# Minibinder mutations against a DUF6933 domain protein

The target is a DUF6933 domain-containing protein from Vibrionaceae.

Target sequence: MYQLRCTKKVQDAFGLKPSDLAEAQDENFVIGNWYVNLFTVERRKCLVFMEEQTLMSFVLIGLRKEHIKDIGVIFKKGVLQLLELEGFPDDIIAAFERAPEKVLFTKTESRKLLGNMTDVLNGYEHYIYCDGGLQNCDLSDVTLRVNRTPQRNLGWDYPIDALNKLLGSAT

Starting binder: MLDASDLLKDPVVKEAFERFQKATGRKPKKGGDNSYLIPLFLLWLKKLDKEKAEKIYEKYVKDDPALIFNIFGR

Modelled complex:
Amino acid sequence: MYQLRCTKKVQDAFGLKPSDLAEAQDENFVIGNWYVNLFTVERRKCLVFMEEQTLMSFVLIGLRKEHIKDIGVIFKKGVLQLLELEGFPDDIIAAFERAPEKVLFTKTESRKLLGNMTDVLNGYEHYIYCDGGLQNCDLSDVTLRVNRTPQRNLGWDYPIDALNKLLGSAT
Amino acid sequence: MLDASDLLKDPVVKEAFERFQKATGRKPKKGGDNSYLIPLFLLWLKKLDKEKAEKIYEKYVKDDPALIFNIFGR
């Protein structure tokens, strides 16, 4: 089961009440635990999703409160798009296609990971801006570049290299 | 939410998607929901035939909240 560790901004934007939040659970699914934060680009609300172990990330643009009921399906499709963009083998992608779509919402638990997610978020904002805004940027290229940024919390490895090691693929 | 099987029943989309697969080597998985390939297909098609890519996007894709790509800045 996926866990979405939502910042207060995300909780507020989606109307998540304390009764909607579960206690964080450890180690129940490979790349199953993601930090989620809210930011704005060109007056559009965006979500950044950052995987807890590898720091792999993607963004969704223009999500609204009405989408929260389908967030499990939406998030899962985001993960599948990221894996396909990165060129993972079909059998690996098929395994994630079979994953349950139900998610648990939790609070964020780590100041270190919150700080890391803020740095990742700022990377998306920067590359989108430098590439000419949402109208002109190629978000697939932006996403590839963010996931090829050295991360201190990975010993200056790239998130994509950490993901490949975790899933048993070499690049 | 986008269903790749419905979109690929359109012969205009199917023809363009087959060209995408040939050009990129990306293949739909048998027995799976291959909707995750559609954004990459549209980004590829936009570079070659923006008007066709935009028509397909507006008809089938624009309302899908699950896109990690901002294909037409919308």
């Amino acid at each position: 089961m996926y866990q979405l560790r939502c910042t207060k901004k995300v909780q507020d934007a989606f109307g998540l009440k304390p009764s909607d939040l579960a206690e964080a659970q450890d180690e129940n699914f490979v790349i199953g635990n993601w930090y989620v934060n809210l930011f704005t680009v060109e007056r559009r609300k965006c979500l950044v999703f950052m995987e807890e172990q590898t720091l792999m990330s993607f963004v969704l643009i223009g999500l609204r409160k009405e989408h929260i009921k389908d967030i499990g399906v939406i998030f899962k499709k985001g993960v599948l798009q990221l894996l396909e963009l990165e060129g993972f083998p079909d059998d690996i992608i098929a395994a994630f296609e079979r994953a349950p779509e139900k998610v648990l919402f939790t609070k964020t638990e780590s100041r270190k990971l919150l700080g890391n997610m803020t740095d990742v978020l700022n990377g998306y904002e920067h590359y989108i801006y430098c590439d000419g805004g949402l109208q002109n940027c190629d978000l697939s290229d932006v996403t590839l570049r963010v996931n090829r940024t050295p991360q201190r919390n990975l010993g200056w490895d790239y998130p994509i290299d950490a993901l490949n090691k975790l899933l048993g693929s070499a690049t | 939410m986008l269903d790749a099987s419905d979109l690929l029943k359109d012969p205009v989309v199917k023809e363009a998607f087959e060209r995408f697969q040939k050009a990129t080597g990306r293949k739909p998985k048998k027995g799976g929901d291959n909707s995750y390939l559609i954004p990459l297909f549209l980004l590829w098609l936009k570079k070659l035939d923006k008007e066709k890519a935009e028509k397909i996007y507006e008809k089938y894709v624009k309302d899908d909240p699950a896109l990690i790509f901002n294909i037409f800045g919308r």

All structures and binding effects described here are predicted by computation, not measured in a laboratory.

## The loops around binder positions 26 and 68

The first design combines R26Y and P65W. Binder R26 forms a salt bridge with target E84, and P65 rests against target H67 and I74. Given these mutations, the model expects diminished binding. It finds no reliable placement for the binder, so neither can be singled out, and the start remains the running best.

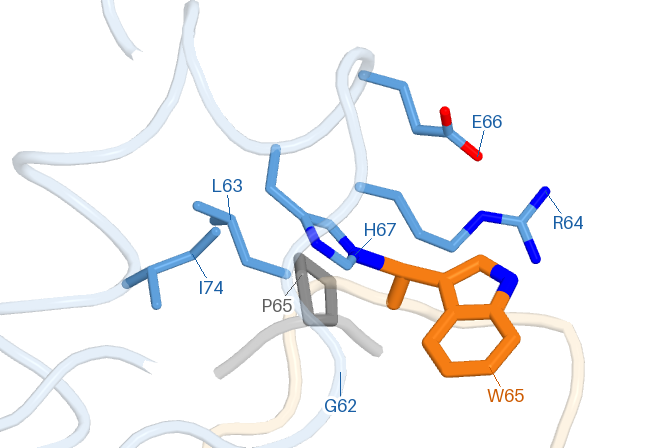
P65W near target R64, H67 and I74, with the old side chain gray, the new one orange and target residues blue. In every panel, a dashed line is a polar contact in that particular model; the text follows the consensus of the predictions, so the two can differ.

K27R and I68R alter a lysine with no steady contact and an isoleucine nestled among target F58, L60, G78, Q81 and L82. On this prediction, the pair would make binding stronger, and it becomes the running best. The binder shifts: R68 hydrogen-bonds to the backbone of target G62, despite the like charge of target R64 nearby. Binder Y36 and K46 gain hydrogen bonds, so the benefit may come from the new pose as a whole.

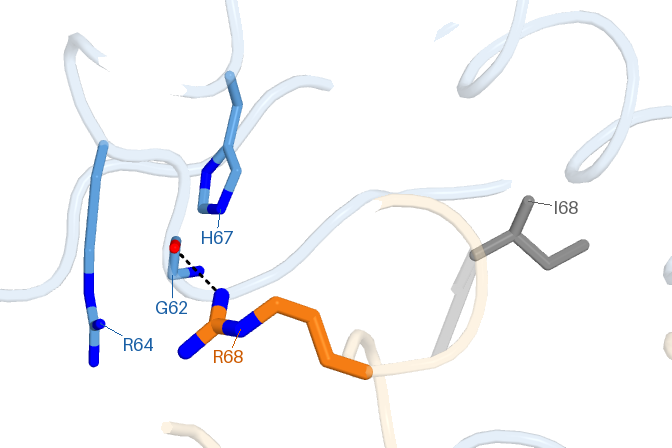
I68R with target G62, R64 and H67, the old binder overlaid on the new pose.

Next come D3E and R26F. Binder D3 has no steady contact, while R26 pairs with target E84 and bonds to the backbone of E84 and L85. The predicted binding call is a large gain, and both mutations are carried forward. E3 stays free, F26 packs against target E84 and L85, and binder Y36 now hydrogen-bonds to E84. This patch may suit a nonpolar ring, though R26F is not tested alone.

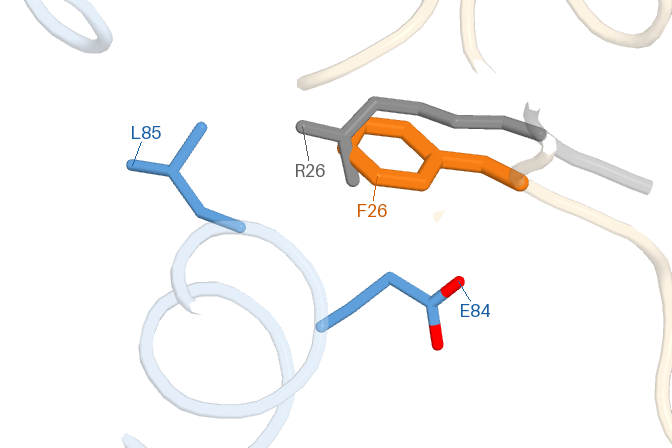
R26F beside target E84 and L85.

## The C-terminal loop and surrounding contacts

A66L and G73S replace an alanine lying against target K77 and a glycine whose backbone bonds to target R44. The variant is predicted to be strongly affinity-lowering and is dropped. L66 meets target D70 and I74, and S73 bonds to target Q135, but binder Y36 loses its bond to target E84. Larger side chains here may disturb the fit elsewhere.

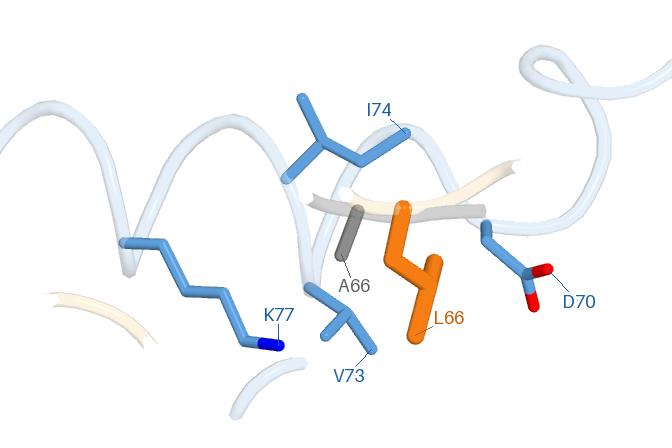
A66L among target D70, V73, I74 and K77.

S5L changes a helix 1 residue with no steady contact, and N70D changes an asparagine that bonds to the backbone of target V59 and I61. The prediction marks this as probably a much worse binder, and no dependable pose emerges. Aspartate lacks the hydrogen-bond donor of asparagine, which could undo this link to the target's strand.

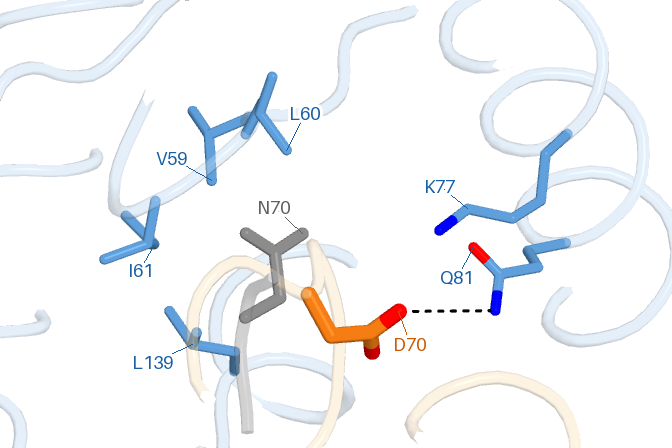
N70D near target V59, I61 and L139.

F26Y adds a hydroxyl to the ring on target E84 and L85, while K50A removes a side chain bonded to target N136. Given this pair, the model expects greatly diminished binding. Y26 only grazes target E84 and I93, and A50 makes no steady contact. Either loss could be responsible, although both designs containing Y26 fare poorly.

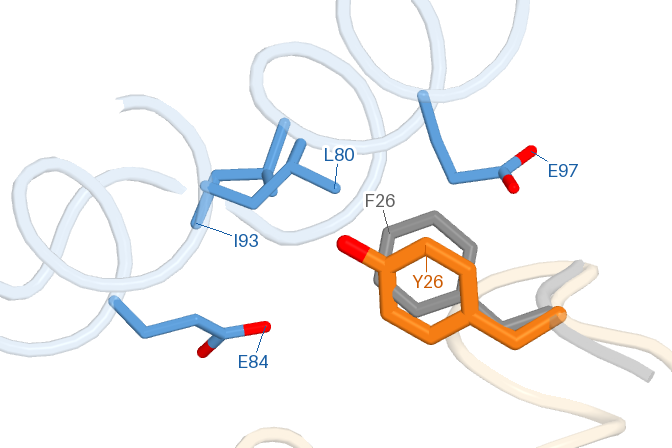
F26Y with target E84 and I93, the old binder overlaid on the new pose.

F72Y and R74K alter residues that brush target Q135 and, respectively, L134 and R44. On this prediction, they would make binding much weaker. The binder cannot be placed with confidence, and such faint original contacts do not explain the result.

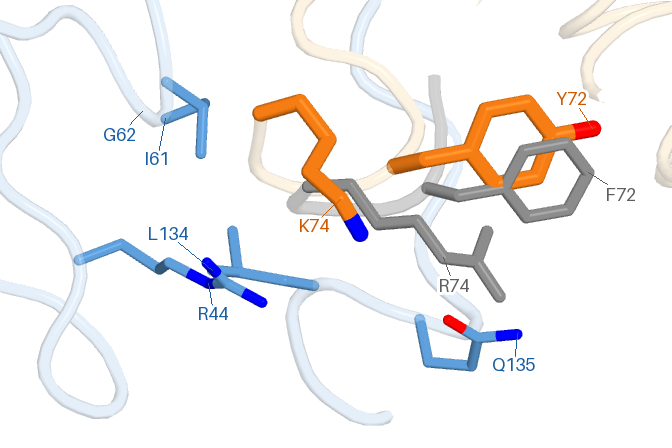
R74K and F72Y near target R44, L134 and Q135, the variant overlaid on the earlier pose.

K29R and I71M follow. Binder K29 forms salt bridges with target E84 and D90, and I71 lightly meets target L134. The predicted binding call is a large loss. M71 remains marginal, R29 lies against target D90 and I93 without either bridge, and binder N70 loses its bonds to the target strand. Keeping the positive charge is apparently not enough to preserve the bridges.

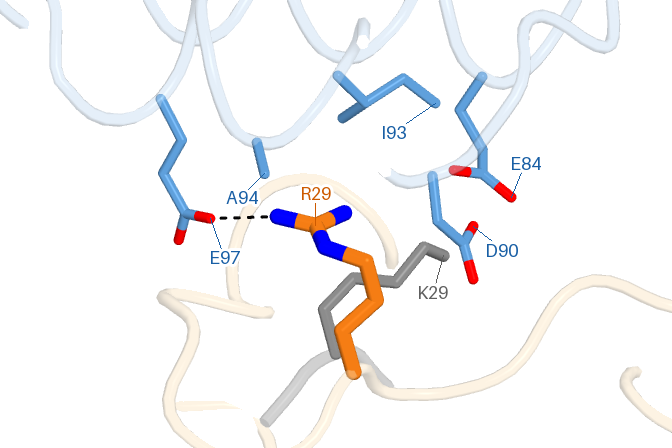
K29R among target E84, D90 and I93.

P65Y and N70F replace a proline that skims target H67, D70 and I74 and the asparagine bonded to the strand. The variant is predicted to be strongly affinity-lowering. In a different pose, Y65 bonds to the backbone of target I61 and G62, while F70 settles among target F58, G78, Q81, L82 and L139. As with N70D, losing the asparagine's amide may be costly, and new packing does not appear to compensate.

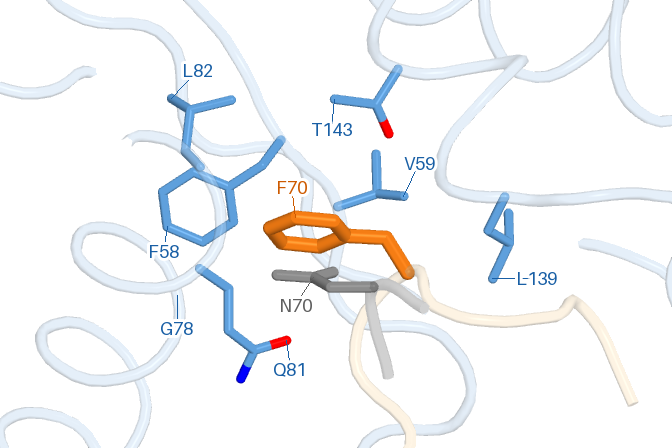
N70F among target F58, Q81, L82 and L139, the old binder overlaid on the new pose.

L67K and R68N change a leucine resting on target K77 and the arginine near target R64. The prediction is probably a much worse binder, with no trustworthy pose. A lysine facing target K77 might be repelled, but its effect cannot be separated from that of R68N.

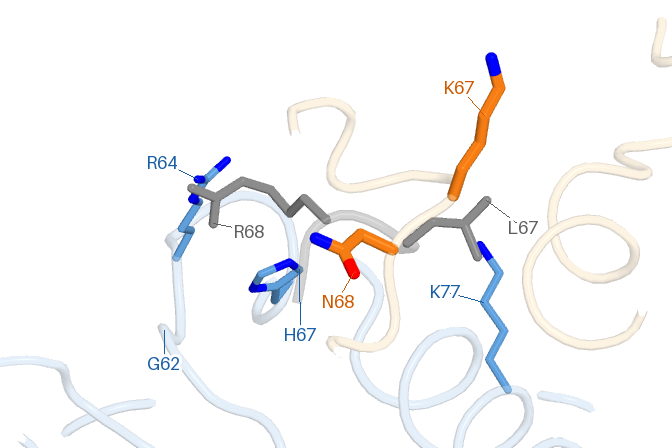
R68N and L67K near target R64, H67 and K77.

## Helix 3 and the flanking loops

Y36N is paired with R68E. Binder Y36 lies across target K77, L80, Q81 and E84 and hydrogen-bonds to E84, while R68 sits near target R64. Given these mutations, the model expects diminished binding. The pose shifts, N36 bonds to target K77, Q81, E84 and E97, and E68 finds no steady partner despite its complementary charge. Binder F26 leaves its patch, suggesting that the added polar bonds do not make up for lost aromatic packing.

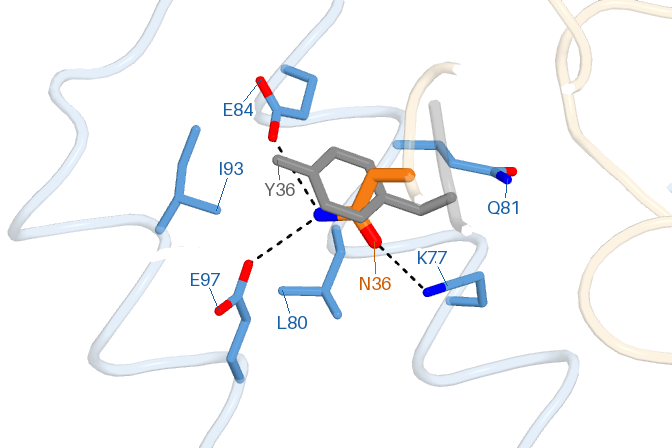
Y36N among target K77, L80, Q81, E84 and E97.

R27A and L37F alter an arginine that, in the running best, forms a salt bridge with target D90, and a leucine against target E84. On this prediction, they would make binding much weaker. Neither new residue holds a steady contact, and binder F26 loses target L85. The missing bridge and a poorly fitting ring are both plausible causes.

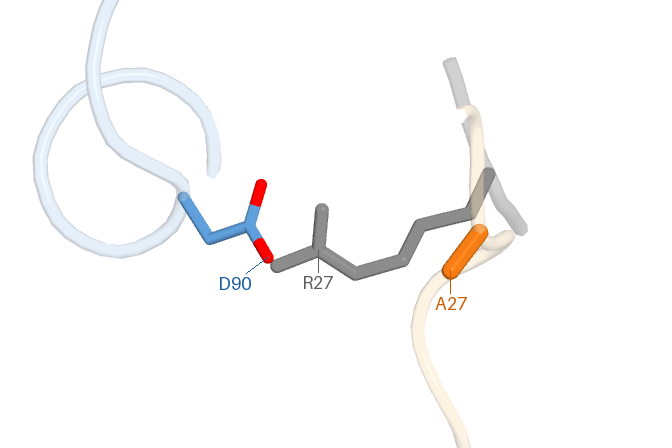
R27A beside target D90.

K29Y and Y36N replace the lysine bridging target E84 and D90 and the tyrosine lying on the target helix. The predicted binding call is a large loss, without a credible pose. Both original residues engage target E84, so removing them together may leave that region poorly held.

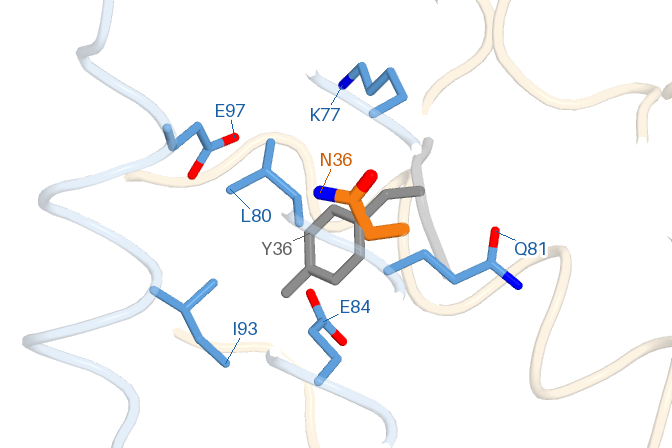
Y36N near target K77, L80, Q81 and E84.

A4L changes a helix 1 residue with no steady contact, and L43Q changes a leucine that only brushes target D138, L139 and S140. The variant is predicted to be affinity-enhancing and becomes the running best. L4 makes no steady contact, while Q43 hydrogen-bonds to target S140 and binder L40 regains target L85. A neutral amide seems suited to this polar edge, though A4L may contribute.

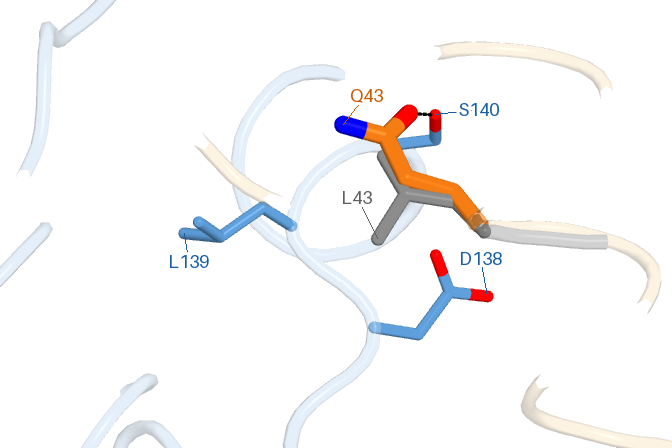
L43Q beside target D138, L139 and S140.

Q43E and G73K alter the glutamine bonded to target S140 and the glycine bonded to target R44. The prediction marks this as probably a much worse binder, and no reliable pose is found. Both mutations could introduce repulsion, E43 with target D138 and K73 with target R44.

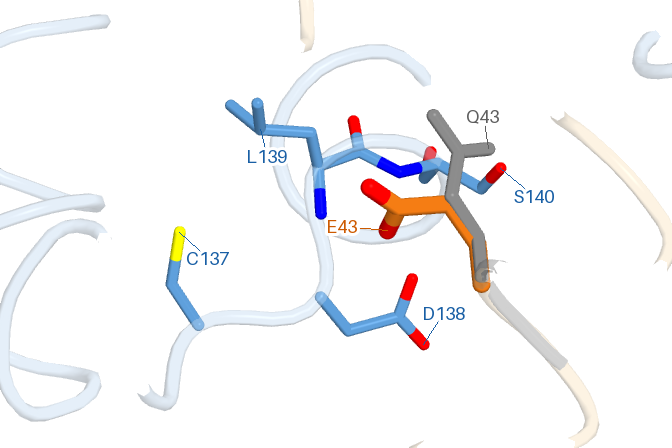
Q43E near target D138 and S140, the variant overlaid on the earlier pose.

## What the target favors

The best design overall carries D3E, A4L, R26F, K27R, L43Q and I68R. It is predicted to bind far better than the start, with a confidently modelled interface.

Final binder: MLELSDLLKDPVVKEAFERFQKATGFRPKKGGDNSYLIPLFLQWLKKLDKEKAEKIYEKYVKDDPALRFNIFGR

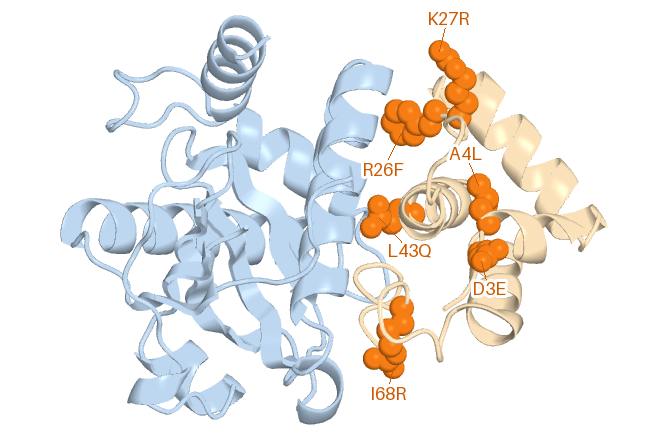
The final complex, with the target pale blue, the binder pale orange and side chains that differ from the start as orange spheres.

Since mutations are always paired, preferences at single positions are inferences. The predictions favor aromatic and nonpolar packing on the target helix around Q81, E84 and L85, supplied by binder F26, Y36, L37 and L40. Positive residues complement nearby acids: binder R27 pairs with target D90, K29 with E84 and D90, and K47 with D138. Neutral amides serve the polar sites, with binder Q43 at target S140 and N70 on the backbone of target V59 and I61. Binder K46 and K50 hold the target loop spanning L134 to C137.

The predictions also favor keeping binder L67 against target K77, arginine at 68, and small residues at 66 and 73. They disfavor designs with acids at binder positions 43 or 70, tyrosine at 26, asparagine at 36, large rings at 65, or a replacement for K29.